Shaping a minibinder against a DUF1934 protein

The target is a DUF1934 domain-containing protein from Limosilactobacillus. Its site spans strands and adjoining loops that mix hydrophobic, polar and charged side chains.

Target sequence: MSEVIPVRVRLTTRMAQDGQEESYQFEEDGQLVTLANGQRYLRYTEHQAGQATPVQFRLGDGAIQLTRNGPVKTRLTFDRETKTTSRYHTPYGIIQLTVITDELVAELNWPRASGSLHLAYQLTAGDQLVGTYQIELRFEA

Starting binder, 87 residues: MTEEENKSPVERWLDESNREYEALSPEEQYEEFLKAFAKLTKDYAEAKANRGESEEALRRYKFLRRLYVSFKAVNPEFRKIMRERAQ

Predicted complex (target, then binder):
Amino acid sequence: MSEVIPVRVRLTTRMAQDGQEESYQFEEDGQLVTLANGQRYLRYTEHQAGQATPVQFRLGDGAIQLTRNGPVKTRLTFDRETKTTSRYHTPYGIIQLTVITDELVAELNWPRASGSLHLAYQLTAGDQLVGTYQIELRFEA
Amino acid sequence: MTEEENKSPVERWLDESNREYEALSPEEQYEEFLKAFAKLTKDYAEAKANRGESEEALRRYKFLRRLYVSFKAVNPEFRKIMRERAQ
Repeated sequence: MSEVIPVRVRLTTRMAQDGQEESYQFEEDGQLVTLANGQRYLRYTEHQAGQATPVQFRLGDGAIQLTRNGPVKTRLTFDRETKTTSRYHTPYGIIQLTVITDELVAELNWPRASGSLHLAYQLTAGDQLVGTYQIELRFEA
Repeated sequence: MTEEENKSPVERWLDESNREYEALSPEEQYEEFLKAFAKLTKDYAEAKANRGESEEALRRYKFLRRLYVSFKAVNPEFRKIMRERAQ
């Protein structure tokens, strides 16, 4: 009963750390997956500098989750109402960080298999800011 | 596998790895952190000395090192253990 629809994913990621800013743009083929229970996932692989990083967004009511399966493996939960915890699984070990979601706007059109997602968030270690991040994502069948 | 539990392999791996980490004592977590930081510091120094290392890899090492330094500085359990061992 799962449904898989091919989509095109376009996104810009921006990060700011210690006064330095970086921005990356990706355009990738991906999949919109709808499970029998109604849960939806956007899956694609980011390609940068010869690296292929599988990425998944769990899209649904309330919180949105981002899972990255790269050299650092992580699952971020974005919730405007509460801080969440993410464990960064680095090649060296685990670091626990706090995710503070500043902005989360999703406009999703399931019948058209299209949508957009705006995220702005911070990662902290305790009360110390690690960095600020922004994701602008669009997908369409 | 059931369609209602269609987690990706990496999500299942993360869940299991997180449970294993949470089962460690604060002292065991600190020991894992010390090993990780030492290894990362060594690898970063070697990567900086390697003229063929990509800029992306160097940025990743810098990011990871910054995460570890930040976490060490603010983690109250680690600070407690460090003080106790300094006595």

All structures and outcomes here come from computation, not experiment. Each mutant carries swaps in the binder and is compared with the template, the best design so far.

Q: Binder Asn6, in a loop, touches target Leu35, and Val10, in helix 1, touches target Asn69. What happens to binding when the binder carries N6Y+V10F?

A: Predicted binding improves, and this mutant becomes the template. Tyr6 lies against target Val33, Leu35, Tyr41 and Arg43, hydrogen-bonding to the arginine, while Phe10 covers target Thr67, Arg68, Asn69 and Lys73. The rings probably bury more surface, though neither can be credited alone.

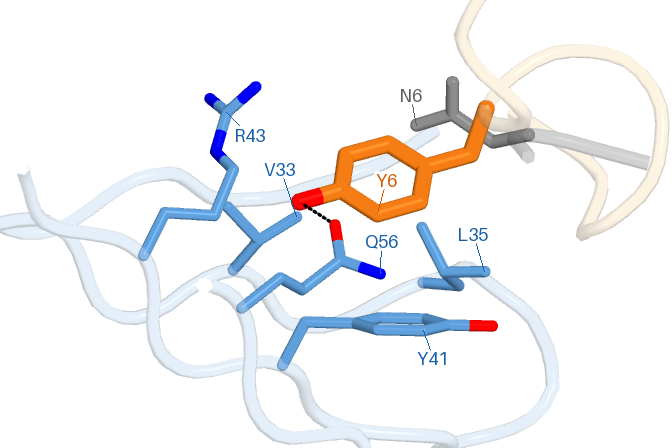
N6Y beside target Val33, Leu35, Tyr41 and Arg43, with the old side chain gray, the new one orange and target residues blue. Dashes in these pictures mark polar contacts in a single prediction; some don't hold up in repeat predictions, and the text doesn't count them.

Q: In helix 1, Leu14 contacts target Arg75 and His89, and binder Glu22 forms a salt bridge with target Arg87. With L14T+E22W, is binding tightened or loosened?

A: Greatly loosened, by the prediction, so the template stays. Thr14 retains only His89, and Trp22 rests on target Arg87 and Gln96 without a salt bridge. Either loss could be responsible.

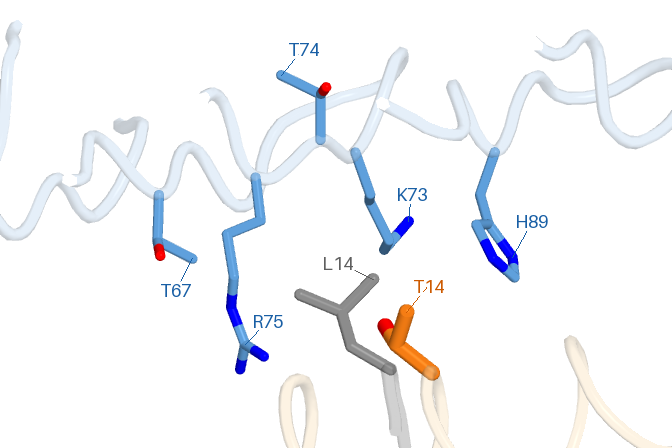
L14T near target Lys73, Arg75 and His89.

Q: In helix 1, Trp13 lies on target Lys73 and His89, while Ser17 grazes target His89 and Ile94. Would W13Q+S17L hurt the binder's grip?

A: Yes, it is expected to weaken binding sharply. Gln13 finds no lasting partner, and Leu17 settling against His89 apparently cannot replace the broad tryptophan ring.

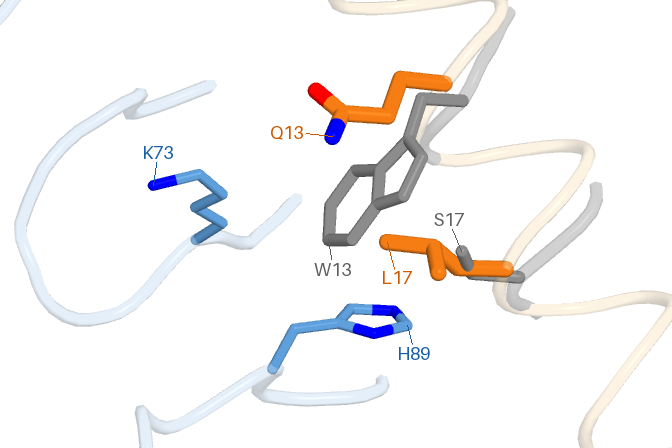
W13Q+S17L beside target Lys73 and His89.

Q: Loop residue Glu3 touches target Leu35 and Gln39, hydrogen-bonds to Tyr41 and pairs with Arg58. Tyr21, in helix 1, meets target Arg87 and Ile94. If you tried E3I+Y21E, what would you anticipate?

A: A large decline in predicted binding. Ile3 reaches only target Asn37, and Glu21 keeps only Ile94. The cost plausibly comes from giving up both polar bonds and aromatic packing.

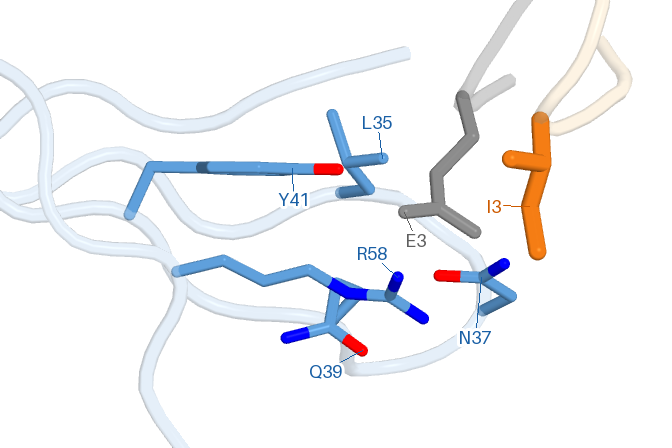
E3I near target Leu35, Asn37, Tyr41 and Arg58.

Q: Binder Tyr6 hydrogen-bonds to target Arg43, and Ser17 skims target His89. Does Y6F+S17Q favor or disfavor binding?

A: It does neither in the model, and the template is retained. Phe6 keeps the same neighbors without the hydrogen bond, while Gln17 meets His89 and binder Trp13 loses it. The ring at position 6 seems to matter more than its hydroxyl.

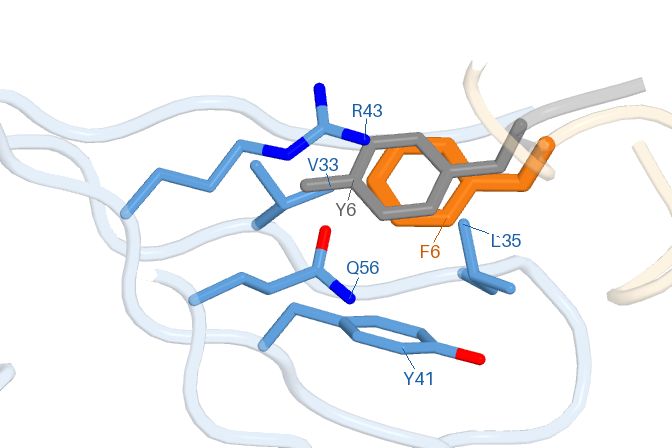
Y6F among target Val33, Leu35, Tyr41 and Arg43.

Q: Asp43, in helix 2, hydrogen-bonds to target Tyr92, and Val74, in helix 3, touches target Ala125 and Gln128. What happens to binding with D43M+V74E?

A: Modelled binding deteriorates. Met43 touches Tyr92 without the hydrogen bond, and Glu74 loses Ala125. Perhaps a useful polar bond is gone, or a charge now sits where a nonpolar group fits better.

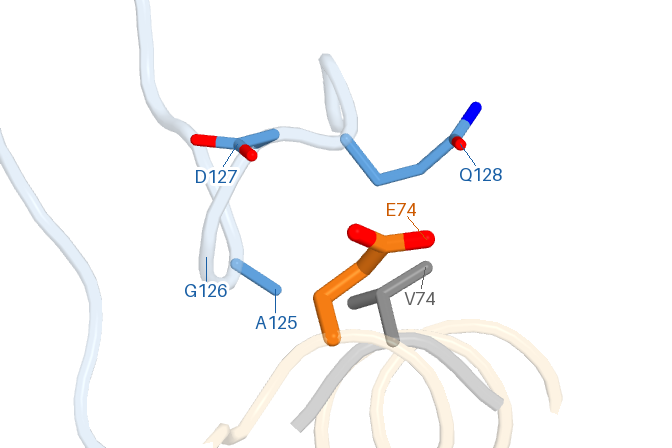
V74E beside target Ala125, Asp127 and Gln128.

Q: Binder Phe10 covers target Thr67, Arg68, Asn69 and Lys73, and Leu14 meets target Arg75 and His89. With F10Q+L14Q, is binding tightened or loosened?

A: Predicted binding is far looser. The binder cannot be placed reliably, so its new contacts are unknown. The polar glutamines may strip helix 1 of much of its hydrophobic footing.

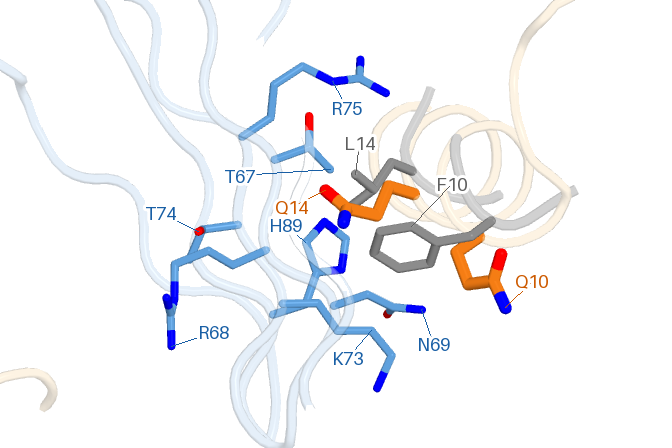
F10Q+L14Q with target Thr67, Asn69, Lys73, Arg75 and His89.

Q: Along helix 1, Phe10 spans the target patch around Arg68, and Asn18 hydrogen-bonds to target Arg87 and His89. Would F10L+N18D hurt the grip?

A: Yes, computed binding weakens. Leu10 no longer reaches Arg68, and Asp18 keeps His89 but trades Arg87 for a salt bridge with target Arg75. That new pairing evidently does not repay the losses.

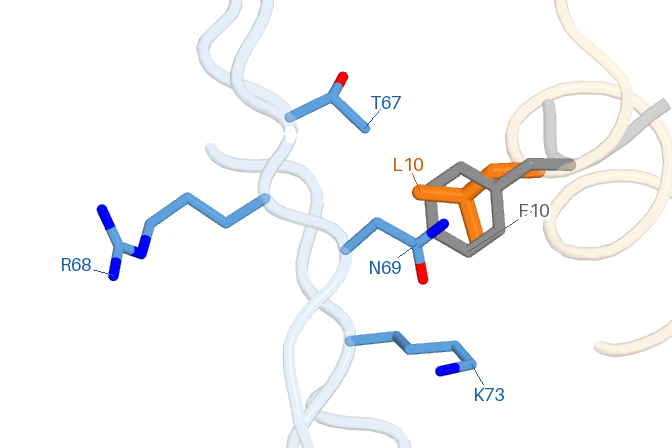
F10L against target Thr67, Arg68, Asn69 and Lys73.

Q: The binder's terminal Met1 brushes the target's N-terminus, Leu35 and Ala36, while Leu14 sits on target Arg75 and His89. What would you anticipate from M1S+L14E?

A: A decline in expected binding. Ser1 has no stable contact, and Glu14 keeps its neighbors and adds a salt bridge to Arg75. However, binder Glu3 loses target Leu35, Gln39 and Tyr41, and pulling a carboxylate away from water may cost more than the bridge returns.

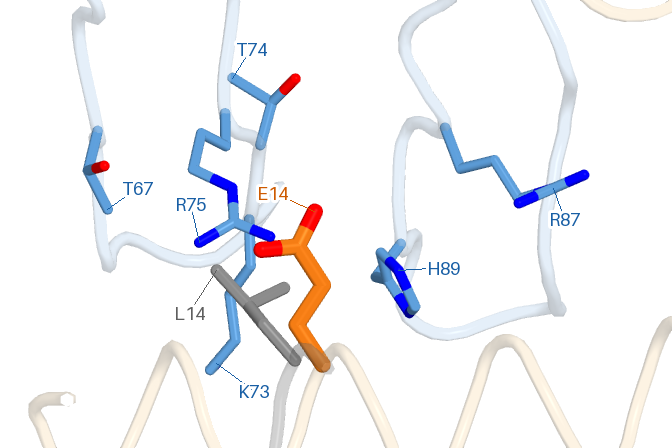
L14E near target Arg75, Arg87 and His89.

Q: In helix 3, Leu67 nestles against target Ile95, Leu97 and Val130, and Phe71 against target Ile95 and Ala125. Does L67E+F71N favor or disfavor binding?

A: It is predicted to disfavor binding. Glu67 loses Leu97, and Asn71 makes only glancing contact. This greasy patch probably offers little to polar side chains.

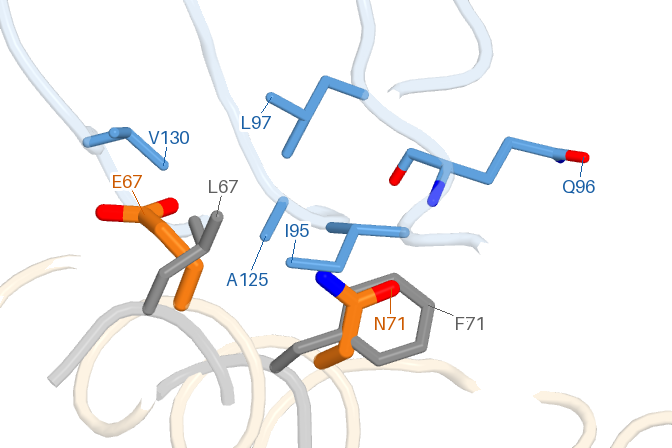
L67E+F71N by target Ile95, Leu97, Ala125 and Val130.

Q: Binder Phe10 lies across target Arg68 and its neighbors, and Glu11, also in helix 1, hydrogen-bonds to target Gln56. What happens with F10L+E11D?

A: Computed binding deteriorates. Leu10 again misses Arg68, while Asp11 leaves Gln56 for a salt bridge with target Arg75. Both F10L mutants fall behind, suggesting that the ring matters, although neither isolates it.

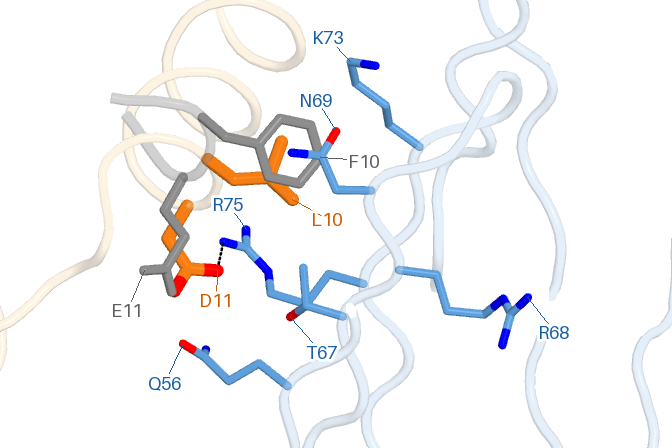
F10L+E11D near target Gln56, Arg68, Lys73 and Arg75.

Q: Binder Glu3 bonds with target Tyr41 and Arg58, and Leu67 meets target Ile95, Leu97 and Val130. With E3M+L67V, is binding tightened or loosened?

A: Loosened, according to the model. Val67 keeps the same partners, but Met3 disengages and binder Tyr6 loses its packing with target Val33, Tyr41 and Arg43. Glu3 may therefore help hold the whole loop in place.

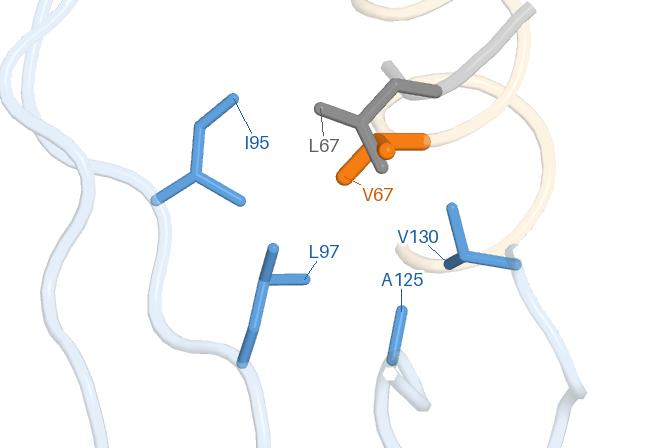
L67V beside target Ile95, Leu97 and Val130.

Q: In helix 3, Arg59 only grazes target Glu22, and Arg79 has no regular target partner. Would R59E+R79K hurt the grip?

A: No, it greatly improves predicted binding, and this mutant becomes the template. Glu59 merely brushes target Gln48 and Lys79 stays unengaged, so their own contacts do not explain the gain. The binder shifts, however: its Phe33 reaches target Ile95, and its Phe63 leaves target Gln17 and gains Pro71 and Pro91. The charge reversal may encourage a better seating, but it is not tested alone.

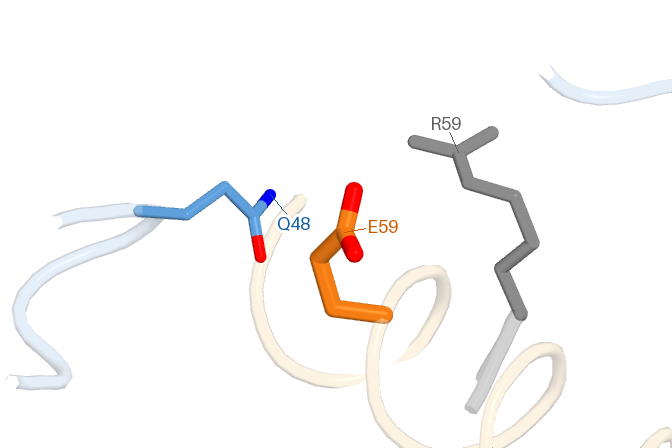
R59E near target Gln48, with the old binder laid onto the new pose.

Q: Leu40, in helix 2, touches target Tyr92, and Val69, in helix 3, touches target Gln17 and Asp18. If you tried L40A+V69L, what would you anticipate?

A: Essentially no change in predicted binding, so the template stands. Ala40 and Leu69 keep those partners, suggesting some tolerance of size at these positions.

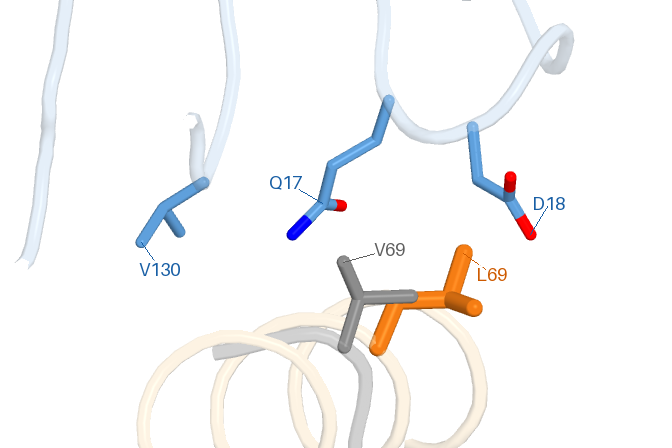
V69L near target Gln17, Asp18 and Val130.

Q: Binder Phe10 still covers target Thr67, Arg68, Asn69 and Lys73, and Glu59 skims target Gln48. Does F10P+E59R favor or disfavor binding?

A: It strongly disfavors modelled binding. Pro10 keeps only Asn69 and may strain the helix, while Arg59 hardly reaches target Glu22 and Tyr24. The binder shifts again, returning its Phe63 to target Gln17, which fits a role for position 59 in setting the pose.

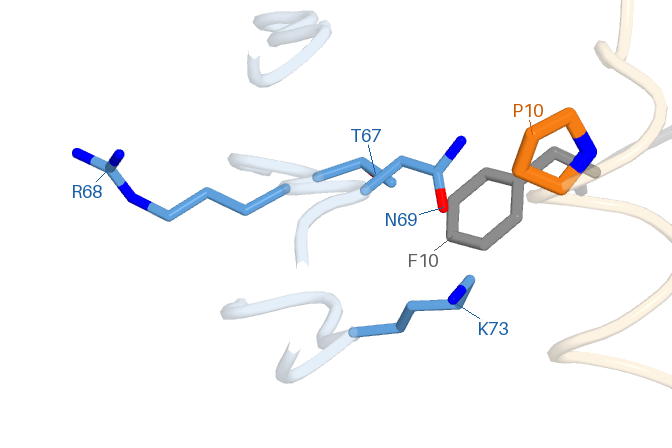
F10P beside target Thr67, Arg68, Asn69 and Lys73.

Q: Binder Tyr21 leans on target Arg87 and Ile94, and Asp43 hydrogen-bonds to target Tyr92. What happens with Y21L+D43M?

A: Binding is expected to deteriorate. Both new side chains keep those neighbors, but the hydrogen bond disappears and binder Leu14 loses target Arg75. Both D43M mutants decline, pointing toward that bond, though the lost ring may contribute.

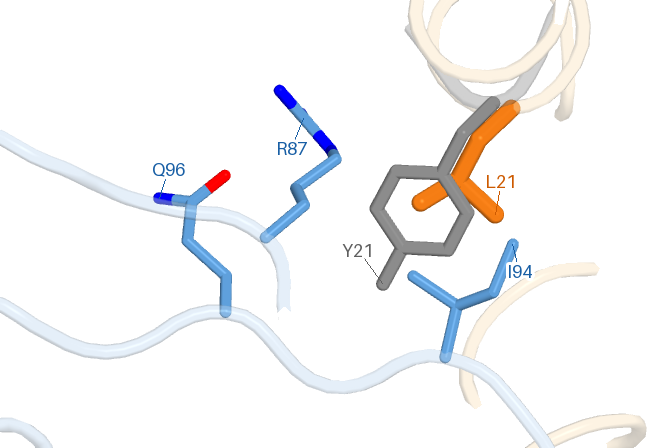
Y21L near target Arg87, Ile94 and Gln96.

The best design carries N6Y+V10F+R59E+R79K. It is predicted to bind far better than the start, with a confidently modelled interface.

Final sequence: MTEEEYKSPFERWLDESNREYEALSPEEQYEEFLKAFAKLTKDYAEAKANRGESEEALERYKFLRRLYVSFKAVNPEFKKIMRERAQ

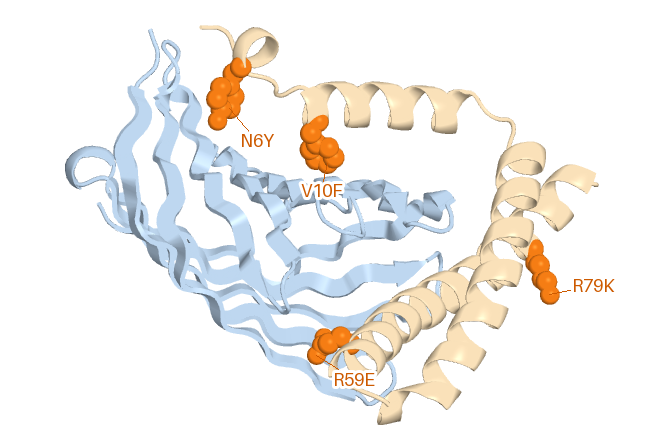
The whole final complex, with the target pale blue, the binder pale orange and side chains differing from the start as orange spheres.

The predictions favor a binder with aromatic rings at positions 6 and 10, and Glu3 tying the loop to target Tyr41 and Arg58. Along helix 1 they favor bulky Trp13, Leu14 and Tyr21 around target His89 and Arg87, with Glu11, Asn18 and Glu22 of the binder supplying polar bonds. They also favor a hydrogen-bonding residue at 43 for target Tyr92, hydrophobic residues at 67, 71 and 74, and Glu59 together with Lys79.

They disfavor polar replacements at the hydrophobic positions, leucine or proline at 10, and trading existing contacts for extra salt bridges to target Arg75. Because the swaps come in pairs, each single-position preference remains an inference.